# Substitutions in a minibinder against a NIL domain-containing protein

The target is a NIL domain-containing protein from a Planctomycetota bacterium.

Target sequence: MKIKIYCTFPQVIIREPLLYNLGRNFNVIPNIRGASVTEESGFMALELEGSKEELDQALAYLKEKGVRVDTVEGEETQGSKESQESKD

Starting minibinder sequence: GLSEEEALEEAAYRILKLLLRVLAKKLKDEDLEIELPMLAFEGVQEAKKRAKKRPGLSEEEIFKEIYKAVQVKFKNYPNVDVEEIFNEVYKALQ

The predicted pose of the binder on its target:
């Protein structure tokens, strides 16, 4: 399955090879749809392809590393998005 | 417990998060689905830079700074109703 996400992150996170790790350690294929990097922060529009379980693990990994993830239109992974967003 | 700078970061992210969600609901065009969120992010970052020069801004004041910055960023997309988008963001902040 494919999901579209918006990622925002502090620039220091760029030190880690997040996209490489998504492919190697989580079996998720990332496609960069667009990116913008400022002095202190970055933004990426990503499309991720994998199984539901692989995608759930990949999203958890990104959030653990400090990436703020927002799904585009109706994430299939149910209420975890809503819970996280309500807590900020 | 947040410092003033951390509070600004959290307020700006809350507004950006809602803005991205409203954009995602309204945008069906593949090009705008990427470009407008990127421009919104850039506008938020510019608003944050200006807000750091004026300590003690409330979330509502930060919201207005973001609105102004994003209006400029969306200037070349006149068919996008920025005021409507930000009205929805404001309601969600309540």
């Amino acid at each position: 399955m494919k999901i579209k996400i918006y990622c925002t992150f502090p620039q220091v996170i760029i030190r880690e090879p997040l996209l490489y790790n998504l492919g190697r350690n989580f079996n998720v294929i990332p496609n960069i749809r667009g990116a913008s990097v400022t002095e202190e922060s970055g933004f990426m529009a990503l499309e991720l392809e994998g199984s539901k379980e692989e995608l759930d693990q990949a999203l958890a990994y990104l959030k653990e590393k400090g990436v703020r993830v927002d799904t585009v239109e109706g994430e299939e992974t149910q209420g975890s998005k809503e819970s996280q967003e309500s807590k900020d | 417990g947040l410092s003033e700078e951390e509070a600004l970061e959290e307020a700006a992210y809350r507004i950006l998060k809602l803005l991205l969600r409203v954009l995602a609901k309204k945008l069906k065009d593949e090009d705008l689905e990427i470009e407008l969120p990127m421009l919104a992010f850039e506008g938020v970052q510019e608003a944050k830079k200006r807000a750091k020069k004026r300590p003690g801004l409330s979330e509502e004041e930060i919201f207005k700074e973001i609105y102004k910055a994003v209006q400029v960023k969306f200037k070349n997309y006149p068919n996008v109703d920025v005021e409507e988008i930000f009205n929805e963001v404001y309601k969600a902040l309540q």

All structures and outcomes here come from computational predictions of the interface, and none is measured.

## L16K/A24D

With the starting design as the baseline, what happens when binder Leu16 and Ala24, both in helix 1, become lysine and aspartate?

Prediction: L16K/A24D is very harmful. In the baseline, Ala24 rests against target Val72 and Leu16 grazes target Thr8, but the candidate cannot be placed reliably on the target. A charge beside the nonpolar valine may be costly, though either substitution could be responsible.

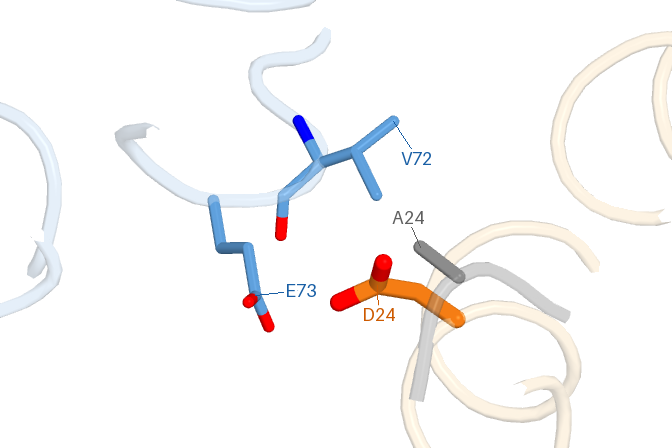
A24D near target Val72 and Glu73, with the old side chain in gray, the new one in orange and target residues in blue. Dashes in these pictures mark polar contacts in a single prediction; the text goes by what most predictions agree on, which may be fewer bonds.

## I34Y

How does the binder fare with tyrosine in place of Ile34 in helix 2?

Prediction: I34Y is expected to be harmful. Isoleucine packs against target Arg33, and tyrosine keeps that contact while adding a hydrogen bond to it. The contacts alone do not explain the decline, but a bulky ring may suit this spot less well than a compact aliphatic group.

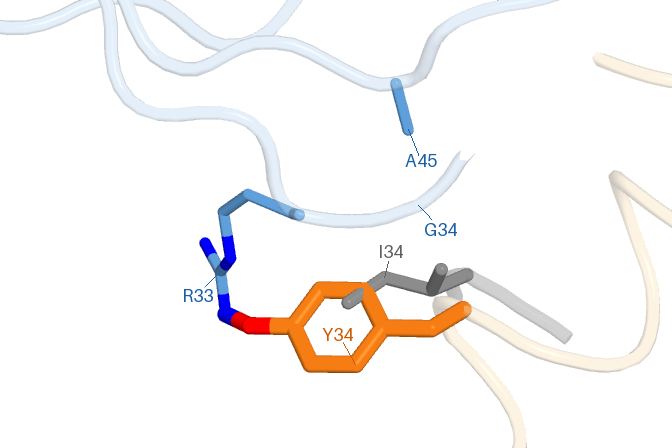
I34Y with target Arg33, Gly34 and Ala45.

## E33F

What if Glu33, in the binder's second helix, becomes phenylalanine?

Prediction: E33F comes out as harmful. Glutamate forms a salt bridge with target Lys4. The ring instead lies against target Lys4, Tyr6 and Val72, and the backbone hydrogen bond to Tyr6 survives. Elsewhere, binder Glu30 pairs with target Lys4 and binder Lys17 meets target Asp70. These gains apparently fail to make up for removing the carboxylate.

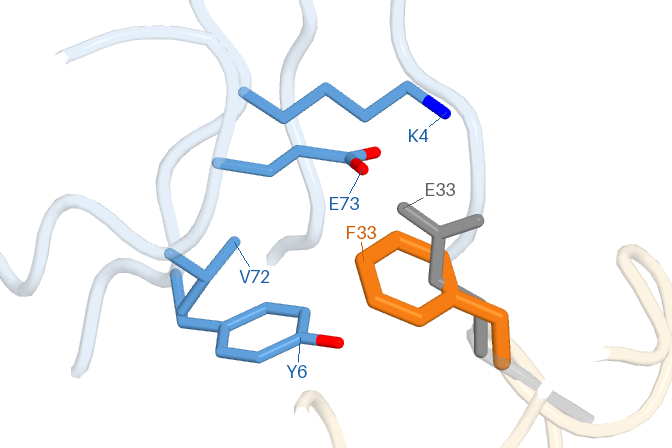
E33F among target Lys4, Tyr6, Val72 and Glu73.

## E10D/M38L

What comes of shortening binder Glu10 to aspartate in helix 1 while Met38 becomes leucine in helix 2?

Prediction: E10D/M38L is harmless, but brings no gain and is not kept. Asp10 preserves the salt bridge to target Arg68, and Leu38 covers target Gly34, Ala35 and Phe43 as methionine does. Each substitution retains its chemical character, which probably explains the level result.

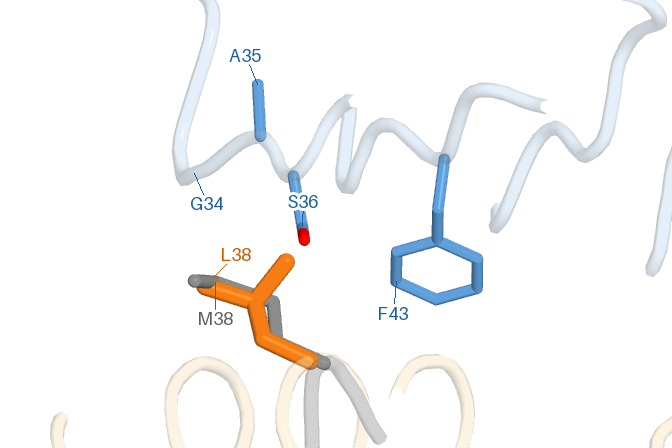
M38L beside target Gly34, Ala35, Ser36 and Phe43.

## K28Y/K48M

Does it matter if binder Lys28, in a loop, becomes tyrosine and Lys48, in helix 2, becomes methionine?

Prediction: The pair is harmful. Position 28 makes no lasting contact with either side chain, and Met48 loses the lysine's faint touch on target Ser41. Binder Glu33 even gains a salt bridge to target Arg33, so the contacts leave this outcome unexplained.

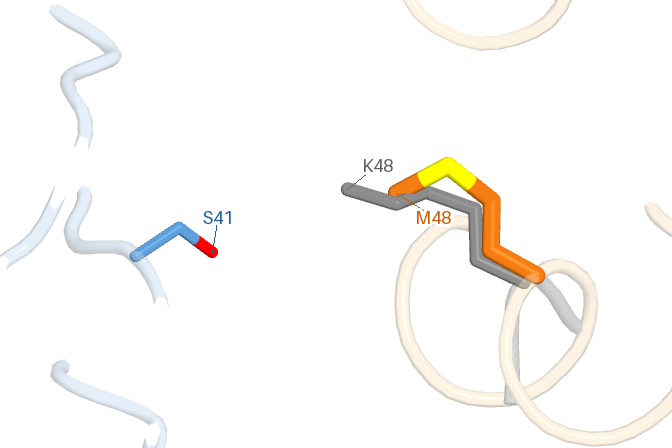
K48M near target Ser41.

## Y13K/F41T

What follows when binder Tyr13 in helix 1 becomes lysine and Phe41 in helix 2 becomes threonine?

Prediction: Y13K/F41T is severely harmful, leaving no dependable model of the complex. In the baseline, Tyr13 leans on target Arg68 and hydrogen-bonds to target Asp70. Phe41 nestles among target Thr8, Ser36, Thr38, Ser41, Gly42 and Phe43. Threonine is probably too small to cover that patch, although the cost of losing each ring cannot be separated.

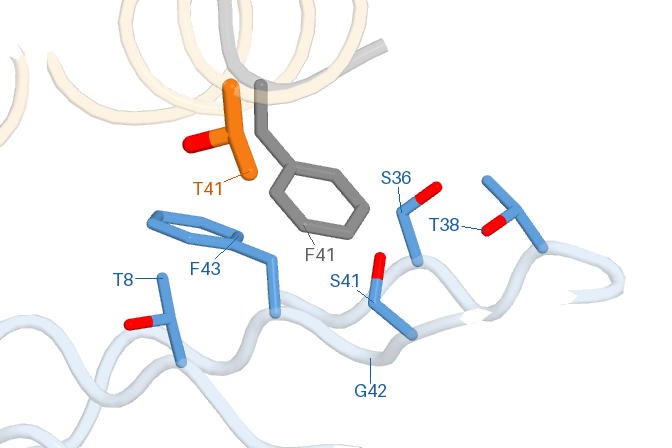
F41T with target Thr8, Ser36, Thr38, Ser41, Gly42 and Phe43.

## R14Q/F41Y

How does a candidate do with glutamine for Arg14 in helix 1 and tyrosine for Phe41?

Prediction: This combination is harmful. Neither Arg14 nor Gln14 engages the target steadily. Tyr41 keeps most of the phenylalanine's packing and adds hydrogen bonds to target Thr38 and Ser41 and to the backbone of target Ser41 and Gly42. Those bonds may not repay the cost of taking a hydroxyl out of water, though R14Q could also contribute.

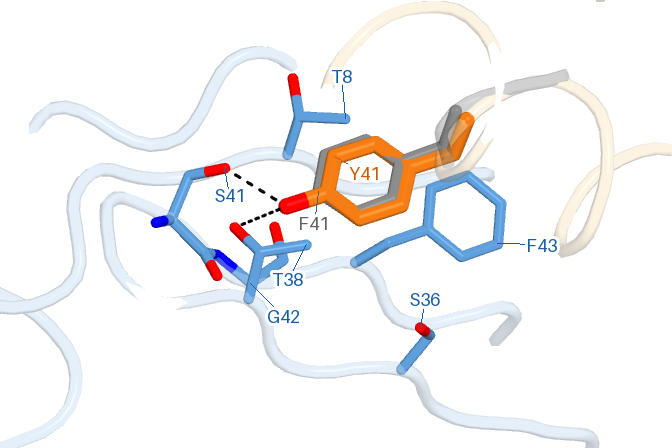
F41Y amid target Thr8, Ser36, Thr38, Ser41, Gly42 and Phe43.

## P37R/F41Y

What is the effect of arginine at binder position 37 with tyrosine at 41, one turn apart in helix 2?

Prediction: P37R/F41Y is highly harmful. Pro37 sits against target Tyr6 and Phe43 in the baseline, while the candidate has no trustworthy bound arrangement. A long, charged arginine plausibly crowds these aromatic rings, adding to any cost of Tyr41.

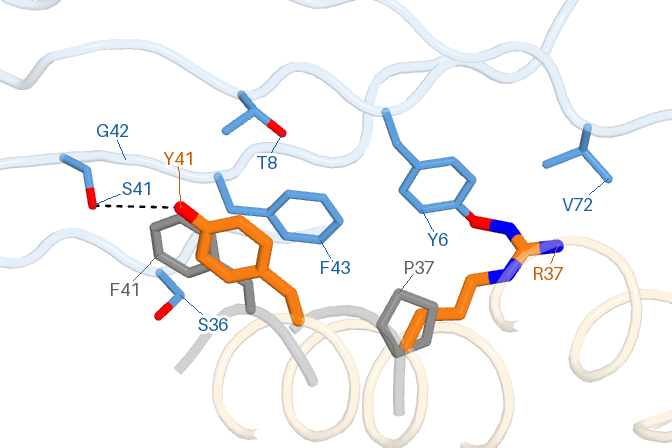
P37R/F41Y with nearby target residues, including Tyr6, Phe43 and Val72.

## L20I

What does exchanging binder Leu20 in helix 1 for its isomer, isoleucine, do?

Prediction: L20I is neutral, and the baseline stays as it is. Both side chains pack against target Tyr6 and Phe43, so this aromatic surface seems indifferent to where the side chain branches.

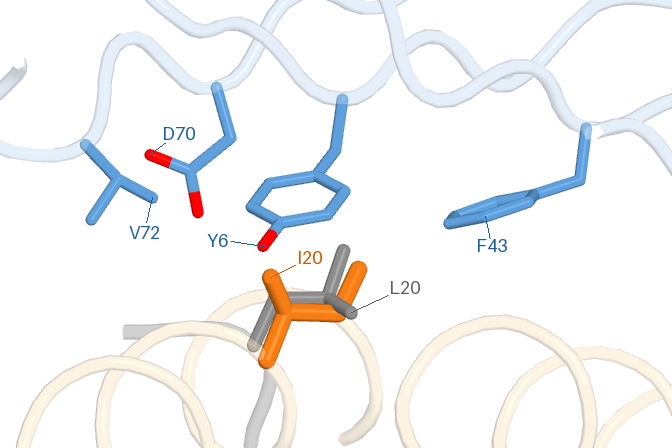
L20I beside target Tyr6, Phe43, Asp70 and Val72.

## R14E/I34W

What if binder Arg14 reverses its charge to glutamate and Ile34 grows into tryptophan?

Prediction: R14E/I34W is computed to be harmful. Position 14 still has no stable partner on the target. Trp34 keeps the isoleucine's contact with target Arg33 and spreads over target Lys4, Tyr6, Ala45, Leu46 and Glu47. Together with I34Y, this suggests that large rings fit poorly here despite their reach, though the charge reversal may share the blame.

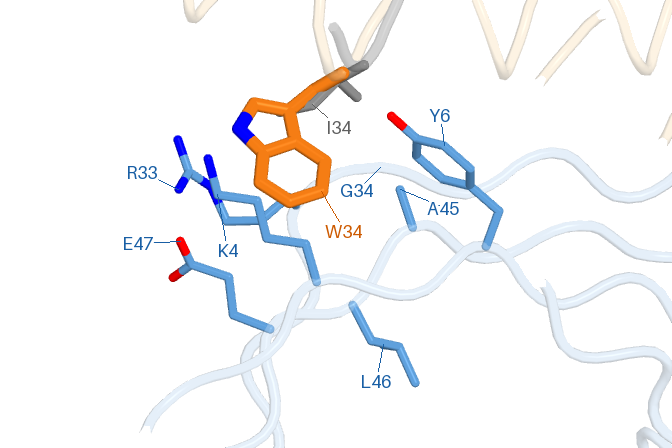
I34W with target residues including Lys4, Tyr6, Arg33, Ala45 and Glu47.

## R14M/A24G

How does helix 1 of the binder take methionine for Arg14 and glycine for Ala24?

Prediction: The two are harmless together, and neither is carried forward. Position 14 remains without a steady contact, Gly24 gives up the alanine's contact with target Val72, and binder Glu33 gains a salt bridge to target Arg33. The Val72 contact looks dispensable in this setting.

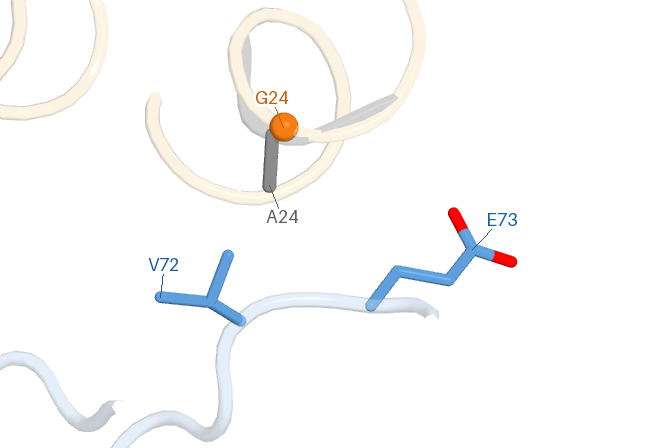
A24G near target Val72 and Glu73.

## K17L/F41Y

What happens when leucine replaces binder Lys17 in helix 1, alongside tyrosine at position 41?

Prediction: K17L/F41Y is strongly harmful. Lys17 only brushes target Asp70 in the baseline, yet the candidate's placement on the target becomes uncertain. Losing a positive charge near that aspartate may matter. Every candidate containing Tyr41 so far does poorly, which casts suspicion on the hydroxyl without isolating it.

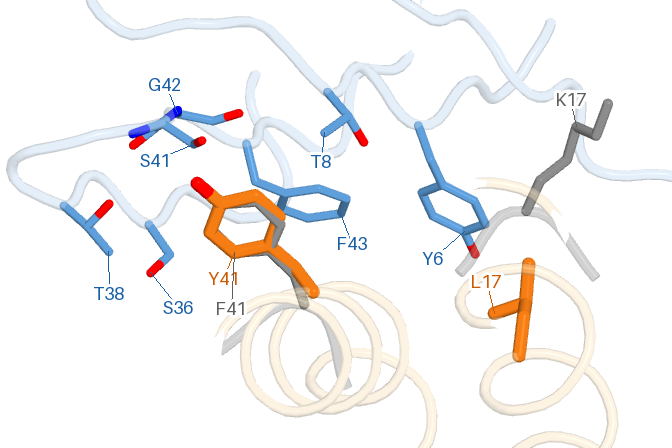
K17L/F41Y with target residues including Tyr6, Thr8, Ser41 and Phe43.

## F41W

How does tryptophan compare with phenylalanine at binder position 41?

Prediction: F41W is harmless, with no advantage, so Phe41 stays. The larger ring still covers target Ser36, Thr38, Ser41, Gly42 and Phe43, trading target Thr8 for Val37. This patch of mostly small residues appears to accept either broad, largely nonpolar ring.

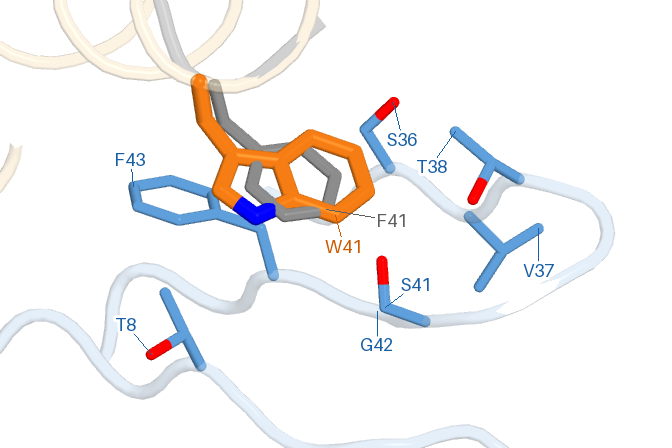
F41W among target Thr8, Ser36, Val37, Thr38, Ser41, Gly42 and Phe43.

## Y13F/R21K

What results from changing Tyr13 to phenylalanine and Arg21 to lysine in the binder's first helix?

Prediction: Y13F/R21K is harmful. Phe13 still rests on target Arg68 but lacks the hydroxyl that bonds to target Asp70. Neither residue at position 21 holds a persistent contact here. The missing hydrogen bond is a plausible cause, although R21K cannot be ruled out.

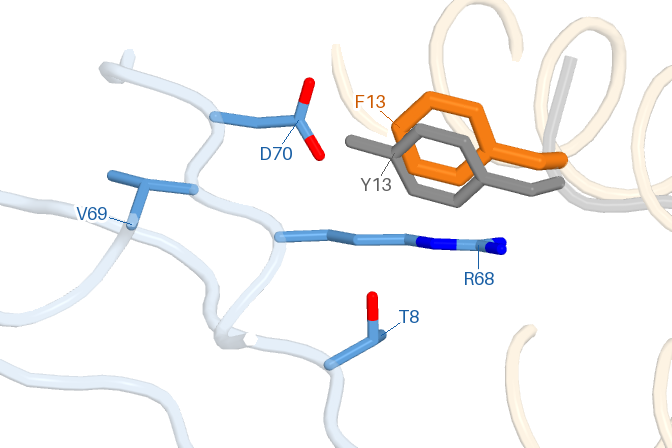
Y13F with target Thr8, Arg68, Val69 and Asp70.

## L20N/Q45E

What if binder Leu20 becomes asparagine and Gln45, in helix 2, becomes glutamate?

Prediction: L20N/Q45E is helpful and becomes the new baseline. Asn20 keeps the leucine's contact with target Tyr6 but lets go of target Phe43. Glu45 packs against target Thr38 as glutamine does and adds a hydrogen bond to target Ser41, while binder Glu33 gains a salt bridge to target Arg33. A carboxylate is a good acceptor for a serine hydroxyl, which may explain the gain, but neither substitution is tested alone.

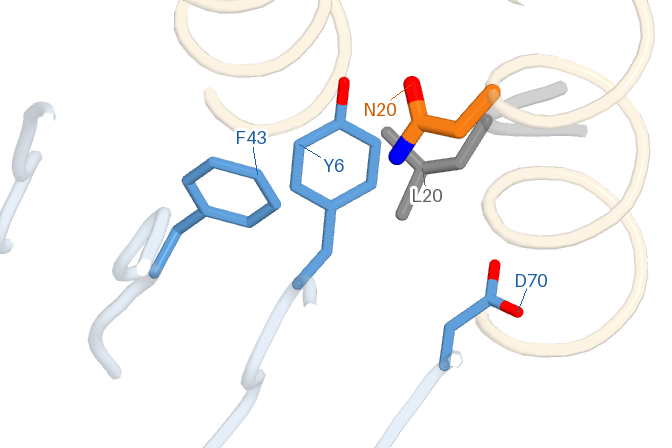
L20N beside target Tyr6, Phe43 and Asp70.

## L16A/N20S

How does the binder respond to smaller side chains in helix 1, with alanine for Leu16 and serine for Asn20?

Prediction: This pair is very harmful. Ala16 loses the leucine's light touch on target Thr8, and Ser20 contacts target Asp70 instead of Tyr6. The salt bridge from binder Glu10 to target Arg68 also disappears. Removing bulk at both positions may change how the helix sits on the target.

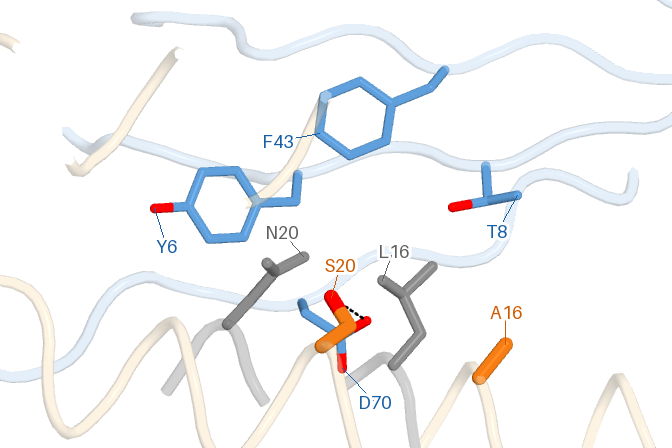
L16A/N20S with target Tyr6, Thr8, Phe43 and Asp70.

## M38I

What does isoleucine do in place of binder Met38?

Prediction: M38I is expected to be helpful and joins the baseline. Methionine at this stage lies over target Gly34, Ala35, Ser36 and Phe43, and isoleucine keeps all but Ser36. The gain therefore comes with no new partner. Since leucine is neutral when paired with E10D, the stiffer isoleucine, branched close to the backbone, may fit this stretch of strand more snugly.

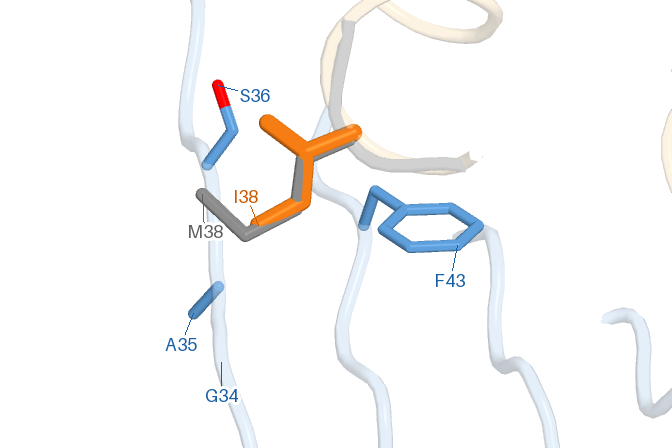
M38I against target Gly34, Ala35, Ser36 and Phe43.

## L19I/P37A

What comes of isoleucine for binder Leu19 in helix 1, together with alanine for Pro37?

Prediction: L19I/P37A is helpful, and both substitutions are carried forward. Position 19 has no regular target contact before or after, and Ala37 meets target Tyr6 and Phe43 just as proline does.

The contacts shift nearby. Binder Glu30 and Asp31 gain salt bridges to target Arg33, although Glu30 also approaches the like-charged target Glu47. Binder Glu33 loses its bridge to Arg33 and its backbone hydrogen bond to target Tyr6. Alanine favors a helix more than proline does and may let this segment settle differently, but L19I could play a part.

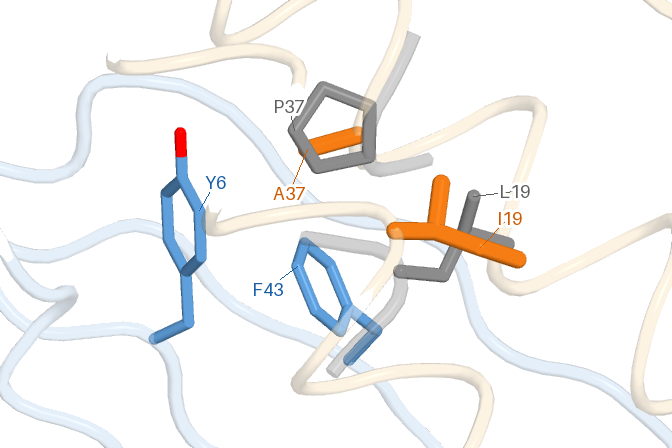
L19I/P37A with target Tyr6 and Phe43.

## F41M/E45K

What happens in the binder's second helix when Phe41 becomes methionine and Glu45 becomes lysine?

Prediction: F41M/E45K is harmful and is not kept. Of the ring's broad footprint, Met41 retains only target Phe43. Lys45 hydrogen-bonds to target Thr38 but loses the glutamate's bond to target Ser41. Binder Glu33 also loses a hydrogen bond to target Tyr6, binder Ala37 leaves target Phe43, and binder Lys52 no longer pairs with target Glu40. The helix seems to sit less securely, with either substitution a possible cause.

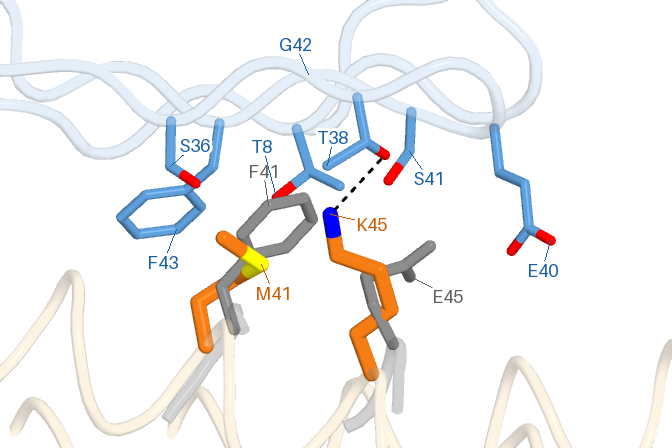
F41M/E45K with target residues including Thr38, Glu40, Ser41 and Phe43.

## The final design

The best design carries L19I/L20N/P37A/M38I/Q45E. It is predicted to be far better than the start, and its interface is modelled with confidence.

Final sequence: GLSEEEALEEAAYRILKLINRVLAKKLKDEDLEIELAILAFEGVEEAKKRAKKRPGLSEEEIFKEIYKAVQVKFKNYPNVDVEEIFNEVYKALQ

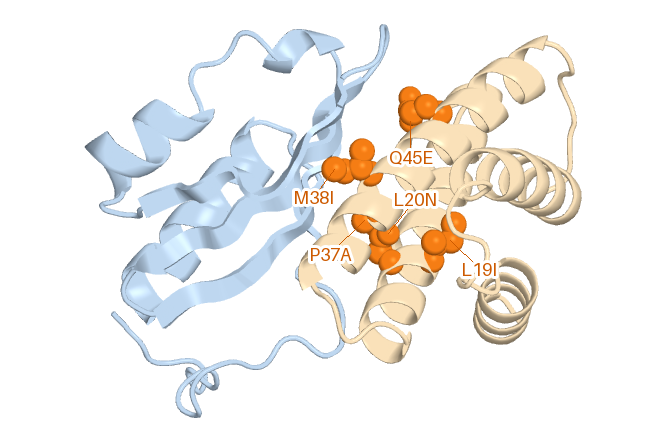
The whole final complex, with the target in pale blue, the binder in pale orange and side chains that differ from the start as orange spheres.

## What does this target want from a binder?

The predictions favor a nonpolar helix face laid across the target's strands. Binder position 41 does best with phenylalanine or tryptophan, covering the patch around target Ser36, Thr38 and Phe43. Isoleucine is favored at 38, the only gain traced to a single substitution, and is preferable to large rings at 34. A small residue at 37, alanine in the best design, suits target Tyr6 and Phe43.

Around this core, the models favor complementary polar groups. Binder Glu30, Asp31 and Glu33 meet the basic patch of target Lys4 and Arg33. Binder Glu42 and Glu45 hydrogen-bond to target Ser36 and Ser41, and binder Lys52 pairs with target Glu40. From helix 1, Glu10 and Tyr13 engage target Arg68, Lys17 and Arg21 engage target Asp70, and Asn20 rests on target Tyr6.

The predictions argue against phenylalanine at binder position 33 and tyrosine at 34. On the less certain evidence of paired substitutions, they also disfavor tyrosine or nonaromatic residues at 41, new charges at 16, 24 or 37, replacing Tyr13, and shrinking 16 and 20 together. Extra contacts alone are a poor guide: the favored side chains appear to be those that match the size and polarity of the surface they cover.